The target is the signal recognition particle 19 kDa protein from the TACK group.

Target sequence: MRKLDKFIIWPVYFDINKTRKEGRRVPKNLAVVSPKILEVKEAADKLGLENEVNLEAHFPKMPWAKMGMLMVEKRESKEELIQDLARHLQKIKSQQAAQLAKR

Starting minibinder: SNEQIEYMEMMVETMERALRDLKRAIRKGDEAGKREIRRMRKTAEHYEKIIEELEKSVDPDDREAQRLLREIKRLLREMRRLLRQQ

Here is the predicted structure of the unmutated complex.
């Protein structure tokens, strides 16, 4: 049985309303409003990446924040993964906004 | 697991920084420092809850995870000690 070797990804990495000191890892033009753990998981699933979610995980820099964490297989560098996830997450959020506008 | 170890290493680094910030706030003693001390009391309560969850999930036979858990606990104890003196 192979040892699991995964990156930890936090939703705050993609949060347009957080500073880099607070945990954002992408530039604001790749960020989204209020990223949720299950939206980040959906982005990873659309990329075809093996992943596991821990809904109860607290972000250490914000220990009051039980935002959850995603554990994603290492197929590319962590920085490339974060950017790929950000682009897909933006698509997910854009689709949500478009659905609301079509009422 | 390697993911749990990485999480706990991040916890240690973050708590070490928080402890340094607390010591600085205590040394300064001004109104900004007193506000930081009050914020740190709440932060310490959250760390305590995370430690309780880690104690339930960390494999007793995982020596590295147990070492990190002991270090996390030591850091919280030191934070609490300093906070009680305030």
């Amino acid at each position: 049985m192979r040892k699991l070797d995964k990156f930890i990804i936090w939703p705050v990495y993609f949060d347009i309303n957080k500073t880099r000191k607070e945990g954002r890892r992408v530039p604001k033009n790749l960020a989204v409003v209020s990223p949720k753990i299950l939206e980040v998981k959906e982005a990873a699933d659309k990329l075809g990446l093996e992943n596991e979610v821990n809904l109860e995980a607290h972000f250490p820099k914000m220990p009051w924040a039980k935002m959850g964490m995603l554990m994603v297989e290492k197929r590319e560098s962590k920085e490339e993964l974060i950017q790929d996830l950000a682009r897909h997450l933006q698509k997910i959020k854009s689709q949500q906004a478009a659905q609301l506008a079509k009422r | 697991s390697n993911e749990q170890i990485e999480y706990m290493e991040m916890m240690v680094e973050t708590m070490e920084r928080a402890l340094r910030d607390l010591k600085r706030a205590i040394r300064k003693g001004d109104e900004a420092g007193k506000r930081e001390i009050r914020r740190m009391r709440k932060t310490a309560e959250h760390y305590e809850k995370i430690i309780e969850e880690l104690e339930k999930s960390v494999d007793p036979d995982d020596r590295e995870a147990q070492r990190l858990l002991r270090e996390i606990k030591r850091l919280l104890r030191e934070m609490r000690r300093l906070l009680r003196q305030q």

Every structure and outcome here is a computed prediction, not something measured at the bench.

The first step puts glutamate in place of Asn2, a residue at the start of the binder's helix 1 that only grazes target Lys3 and Leu4. The variant scores below the starting design, which remains the template. It has no reliable placement on the target, and such light original contacts don't explain why.

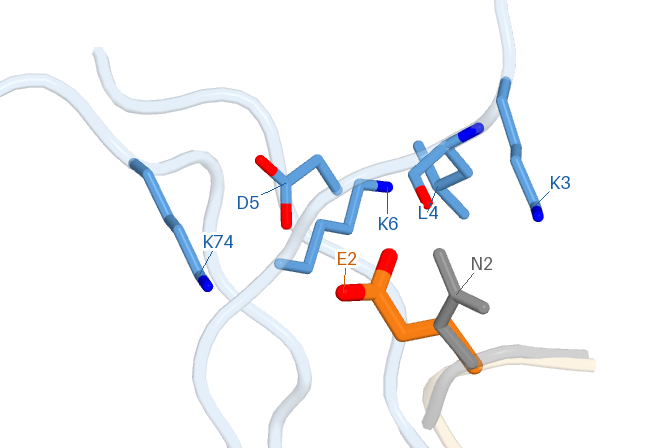
Glutamate in place of binder Asn2, overlaid on the template's pose near target Lys3, Leu4 and Asp5, with the old side chain gray, the new one orange and target residues blue. In every panel, a dashed line is a polar contact in that particular model; the text counts only contacts that most of the models share.

Next comes valine in place of Met10, which reaches from helix 1 to target Pro60. Predicted affinity is lower, and the binder's position becomes uncertain. Valine is shorter than methionine and less comfortable in a helix, so it may cost both reach and helix stability.

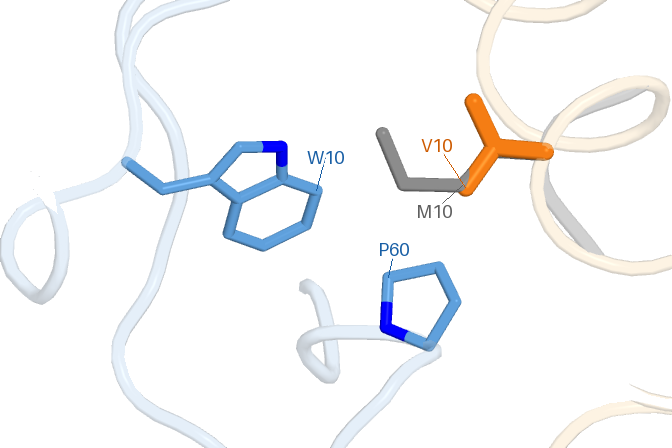
Valine in place of binder Met10, overlaid on the template's pose beside target Trp10 and Pro60.

Step three combines alanine in place of Glu6 with glutamine in place of Tyr7, both on helix 1. Glu6 rests against target Ile8, while Tyr7 lies against target Trp10 and Pro60 and hydrogen bonds to the backbone of target His58. The pair scores below the template and gives no dependable complex. Losing the aromatic ring is a plausible cause, but this step cannot separate the two changes.

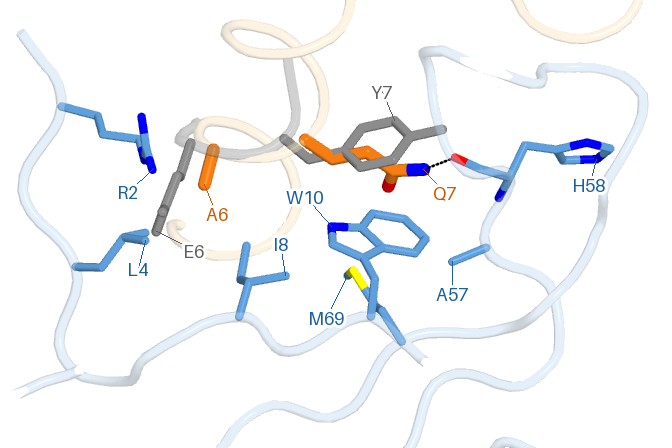
Glutamine in place of binder Tyr7 and alanine in place of Glu6, with target Ile8, Trp10 and His58.

Tryptophan in place of Tyr7 is then tried alone, at the same site beside target Trp10, His58 and Pro60. Predicted affinity is lower than the template's, with no trustworthy binding arrangement. Being aromatic is apparently not enough: the indole is bulkier and lacks the hydroxyl that tyrosine can offer to the target's backbone.

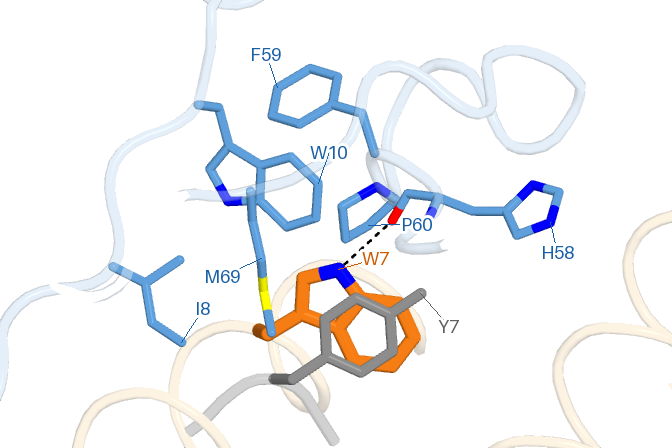
Tryptophan in place of binder Tyr7, with target Trp10, His58 and Pro60.

On helix 2, step five puts tyrosine in place of Glu53, which has no consistent contact with the target. This scores below the template, so the starting design stays. The variant cannot be placed with confidence, and the contacts offer no explanation.

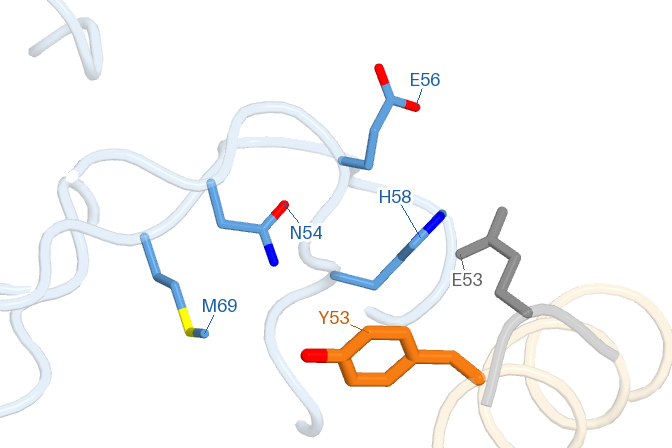
Tyrosine in place of binder Glu53, with target Asn54, Glu56 and His58.

Step six makes a change on each of these helices: glutamate in place of Arg17 on helix 1 and phenylalanine in place of Lys42 on helix 2. Neither old residue has a steady partner on the target. Predicted affinity is far higher, and the double variant becomes the template.

Glu17 forms a salt bridge with target Lys21, and Phe42 sits against target Trp64. Elsewhere, binder Asp21 also pairs with target Lys21, and binder Met10 reaches target Trp10. An acid probably suits the nearby lysine better than a positively charged arginine does, while phenylalanine gives the tryptophan a nonpolar neighbor. From this step alone, the credit belongs to the pair.

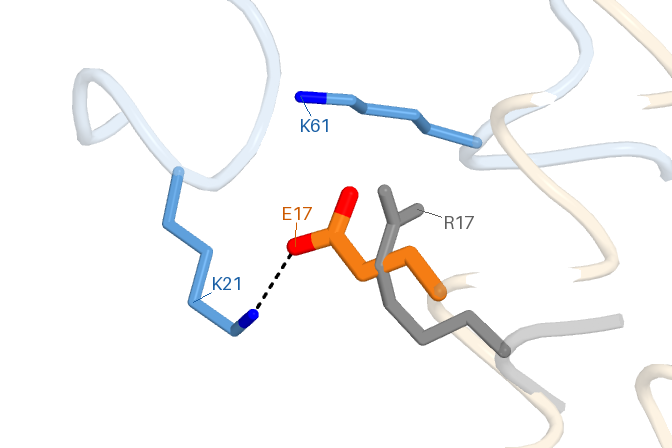
Glutamate in place of binder Arg17, with target Lys21 and Lys61.

The new template receives phenylalanine in place of Thr14, a helix 1 residue touching target Pro60 and Lys61. It scores about level, and the change is not kept. The ring retains both contacts and adds target Phe59, while binder Glu17 gains a salt bridge to target Lys61 and binder Thr43 meets target Trp64. Extra contacts evidently need not raise predicted affinity.

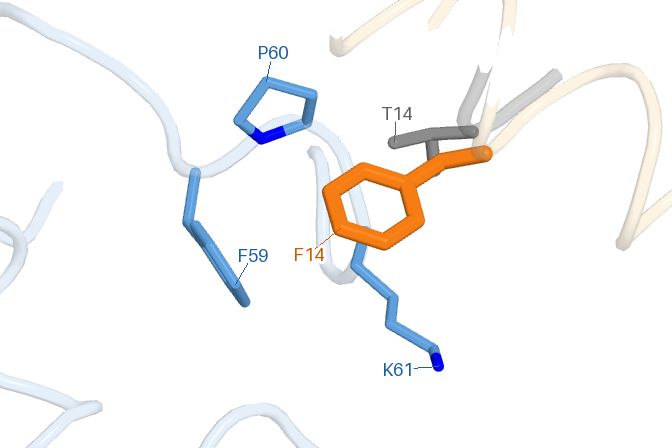
Phenylalanine in place of binder Thr14, with target Phe59, Pro60 and Lys61.

Step eight puts serine in place of Tyr7, the binder residue that covers target Trp10 and Pro60 and bonds to the His58 backbone. The result scores far below the template, with no convincing placement. Serine has a hydroxyl, but it is probably too short to make the same bond, and it has no ring. Together with the tryptophan result, this suggests that the site needs tyrosine's particular combination of shape and reach.

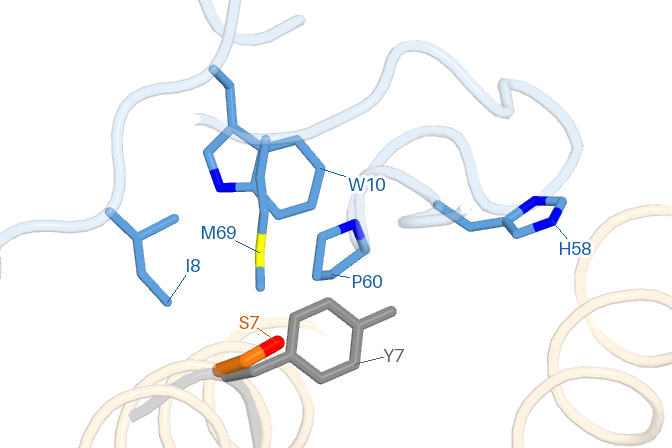
Serine in place of binder Tyr7, overlaid on the template's pose near target Trp10, His58 and Pro60.

Valine in place of Glu3 follows, near the start of helix 1, where the glutamate touches target Lys6 and Met71 and hydrogen bonds to that lysine's backbone. Predicted affinity is higher, and Val3 joins the template. The hydrogen bond is gone, but the valine nestles against target Ile8 and Met71. These two strand residues are nonpolar, so a compact hydrophobic side chain likely suits them better than a charged one.

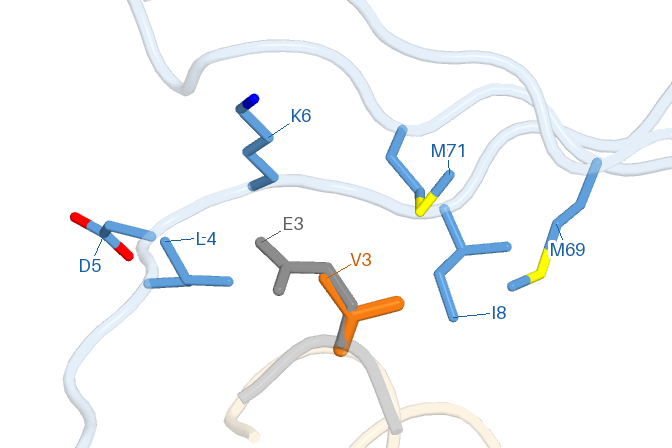
Valine in place of binder Glu3, with target Lys6, Ile8 and Met71.

Step ten pairs serine in place of Asn2 with phenylalanine in place of Glu9, both on helix 1. In this template, Asn2 touches target Lys3 and Leu4 and hydrogen bonds to the Lys3 backbone, while Glu9 has no regular target contact. Predicted affinity is essentially unchanged, and neither change is carried forward. Ser2 bonds to target Asp5 instead, perhaps an even trade, and Phe9 finds no lasting partner.

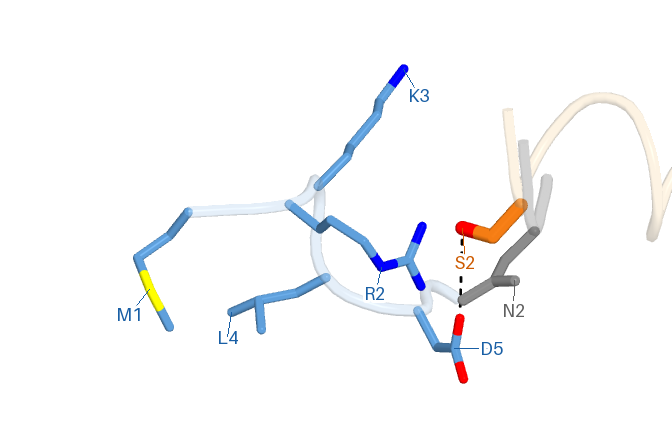
Serine in place of binder Asn2, with target Lys3, Leu4 and Asp5.

Then comes alanine in place of Thr14, the helix 1 residue against target Pro60 and Lys61. This variant scores above the template and replaces it. Ala14 keeps both contacts. Binder Met10 gains target Ile8, binder Glu17 pairs with target Lys61 and binder Thr43 meets target Trp64, although binder Asn2 loses its bond to the target's Lys3 backbone.

Phenylalanine here brings the same Glu17 and Thr43 contacts without a benefit, so those alone cannot explain the gain. Alanine's strong preference for helices may help, as may a snugger seat against the target's loop, even though a large residue is tolerated.

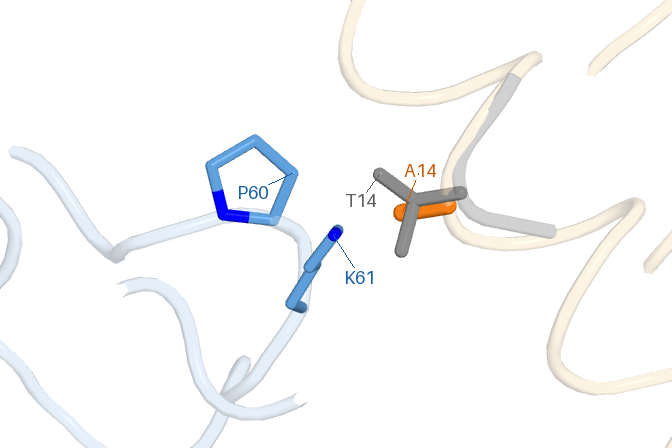
Alanine in place of binder Thr14, with target Pro60 and Lys61.

Step twelve puts leucine in place of Phe42, the helix 2 ring that leans on target Trp64. The two designs score about the same, and Phe42 stays. Leu42 makes no persistent target contact, so the ring's contribution looks dispensable. That points indirectly to Glu17 as the more important change in step six.

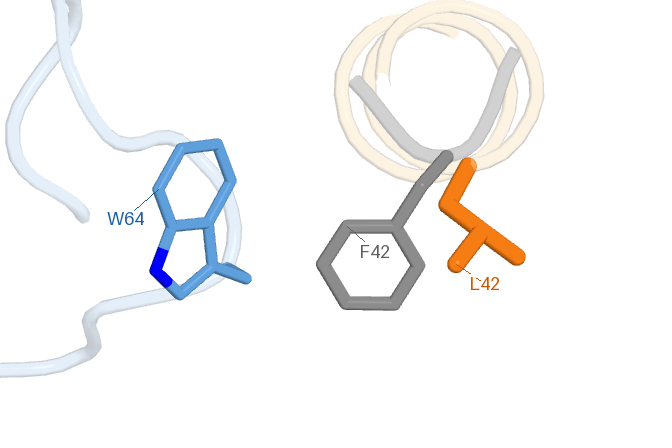
Leucine in place of binder Phe42, with target Trp64.

Back on helix 1, the change is glycine in place of Glu6, which now touches target Ile8 and forms a salt bridge with target Lys78. Predicted affinity hardly moves, and the template keeps its glutamate. Gly6 only brushes Ile8 and cannot make the salt bridge. That ion pair seems to add little, possibly because water competes for both charges.

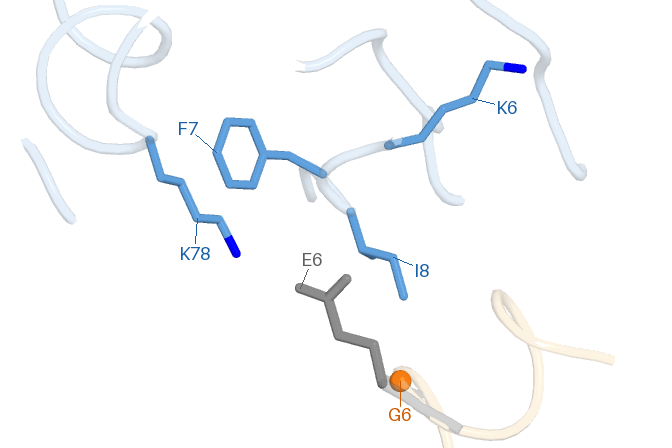
Glycine in place of binder Glu6, with target Ile8 and Lys78.

Step fourteen tries alanine in place of His46, which faces target Pro63 and Trp64 from helix 2. It scores on a par with the template and is not adopted. Alanine still touches both residues, suggesting that the imidazole ring is not needed to cover this part of the loop.

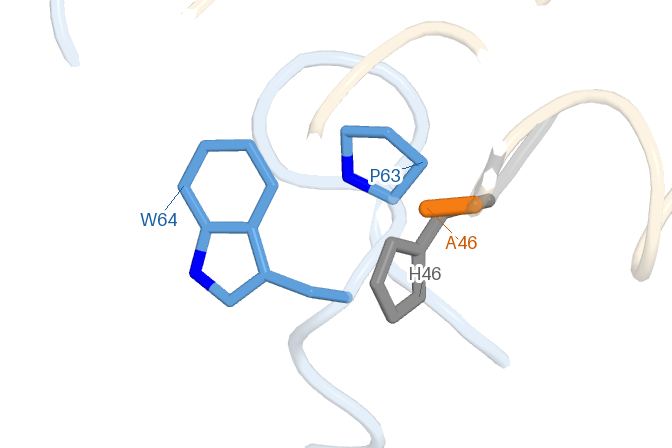
Alanine in place of binder His46, with target Pro63 and Trp64.

Tyrosine in place of Val3 is then combined with leucine in place of Thr43. On helix 1, Val3 contacts target Ile8 and Met71, and on helix 2, Thr43 contacts target Pro63 and Trp64. Predicted affinity is lower, so both changes are dropped.

Tyr3 keeps valine's partners, adds target Leu4 and Lys6, and hydrogen bonds to target Asp5 and the Lys6 backbone. Leu43 touches the same residues as threonine. However, binder Glu6 exchanges its salt bridge to target Lys78 for contact with target Leu4, and binder Met10 loses target Pro60. The added bulk may shift helix 1 from its preferred seat, though neither change can be blamed individually.

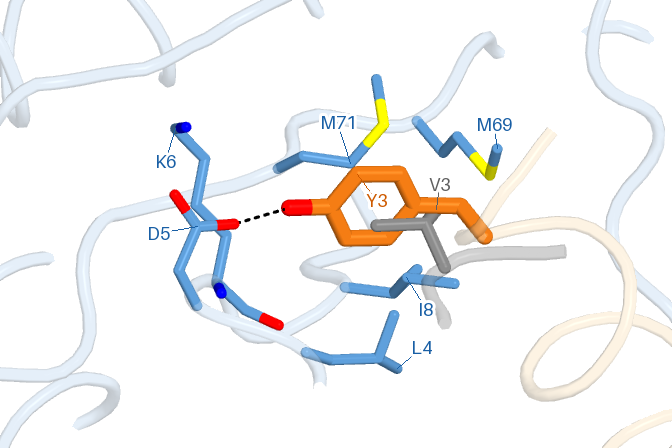
Tyrosine in place of binder Val3, with target Asp5, Lys6, Ile8 and Met71.

Step sixteen puts lysine in place of Glu6 and valine in place of Phe42. The glutamate on helix 1 contacts target Ile8 and Lys78, and the phenylalanine on helix 2 contacts target Trp64. The variant scores roughly even with the template, which is retained. The binder's new Lys6 only skims target Ile8, and Val42 has no stable partner. This agrees with the single changes at these positions, where the original contacts also appear optional.

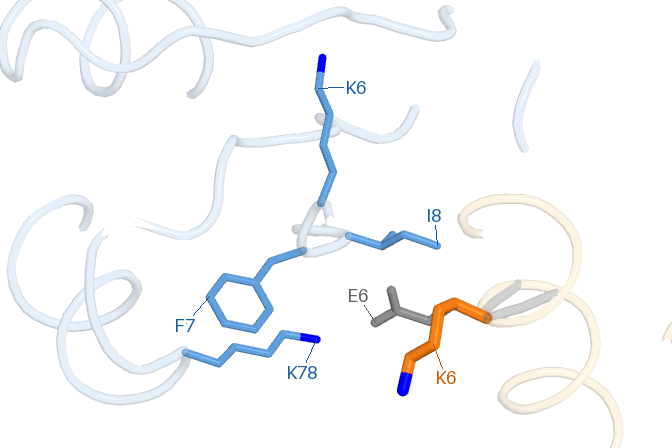
Lysine in place of binder Glu6, with target Ile8 and Lys78.

The best design of the series has valine in place of Glu3, alanine in place of Thr14, glutamate in place of Arg17 and phenylalanine in place of Lys42. It scores far above the starting design, and its interface is predicted with confidence.

Final minibinder: SNVQIEYMEMMVEAMEEALRDLKRAIRKGDEAGKREIRRMRFTAEHYEKIIEELEKSVDPDDREAQRLLREIKRLLREMRRLLRQQ

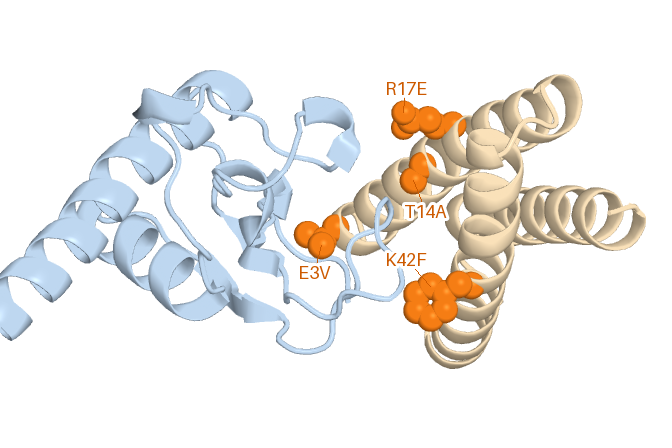
The whole final complex, with the target pale blue, the binder pale orange and the side chains that differ from the start as orange spheres.

Against this target, the predictions favor a helix 1 anchored by Tyr7, with its ring against target Trp10 and Pro60 and a hydrogen bond to the target's His58 backbone. Around it, they favor a compact hydrophobic residue at binder position 3 for target Ile8 and Met71, a long nonpolar one at 10, and alanine at 14. Binder Met10, Met11 and Ala14 together surround target Pro60. Farther along, acids at binder positions 17 and 21 complement target Lys21, with Glu17 also reaching target Lys61.

Helix 2 covers the target loop from His58 to Trp64 through binder Phe42, Thr43, His46, Tyr47 and Ile50. Positions 42 and 46 accept smaller residues, as does position 6 on helix 1. Binder Met11, Asp21, Tyr47 and Ile50 are never varied, so their value is inferred only from modelled contacts.

The predictions argue against replacing binder Tyr7, putting valine at 10, glutamate at 2 or tyrosine at 53, and enlarging positions 3 and 43 together. They also caution against choosing a side chain simply because it touches more of the target.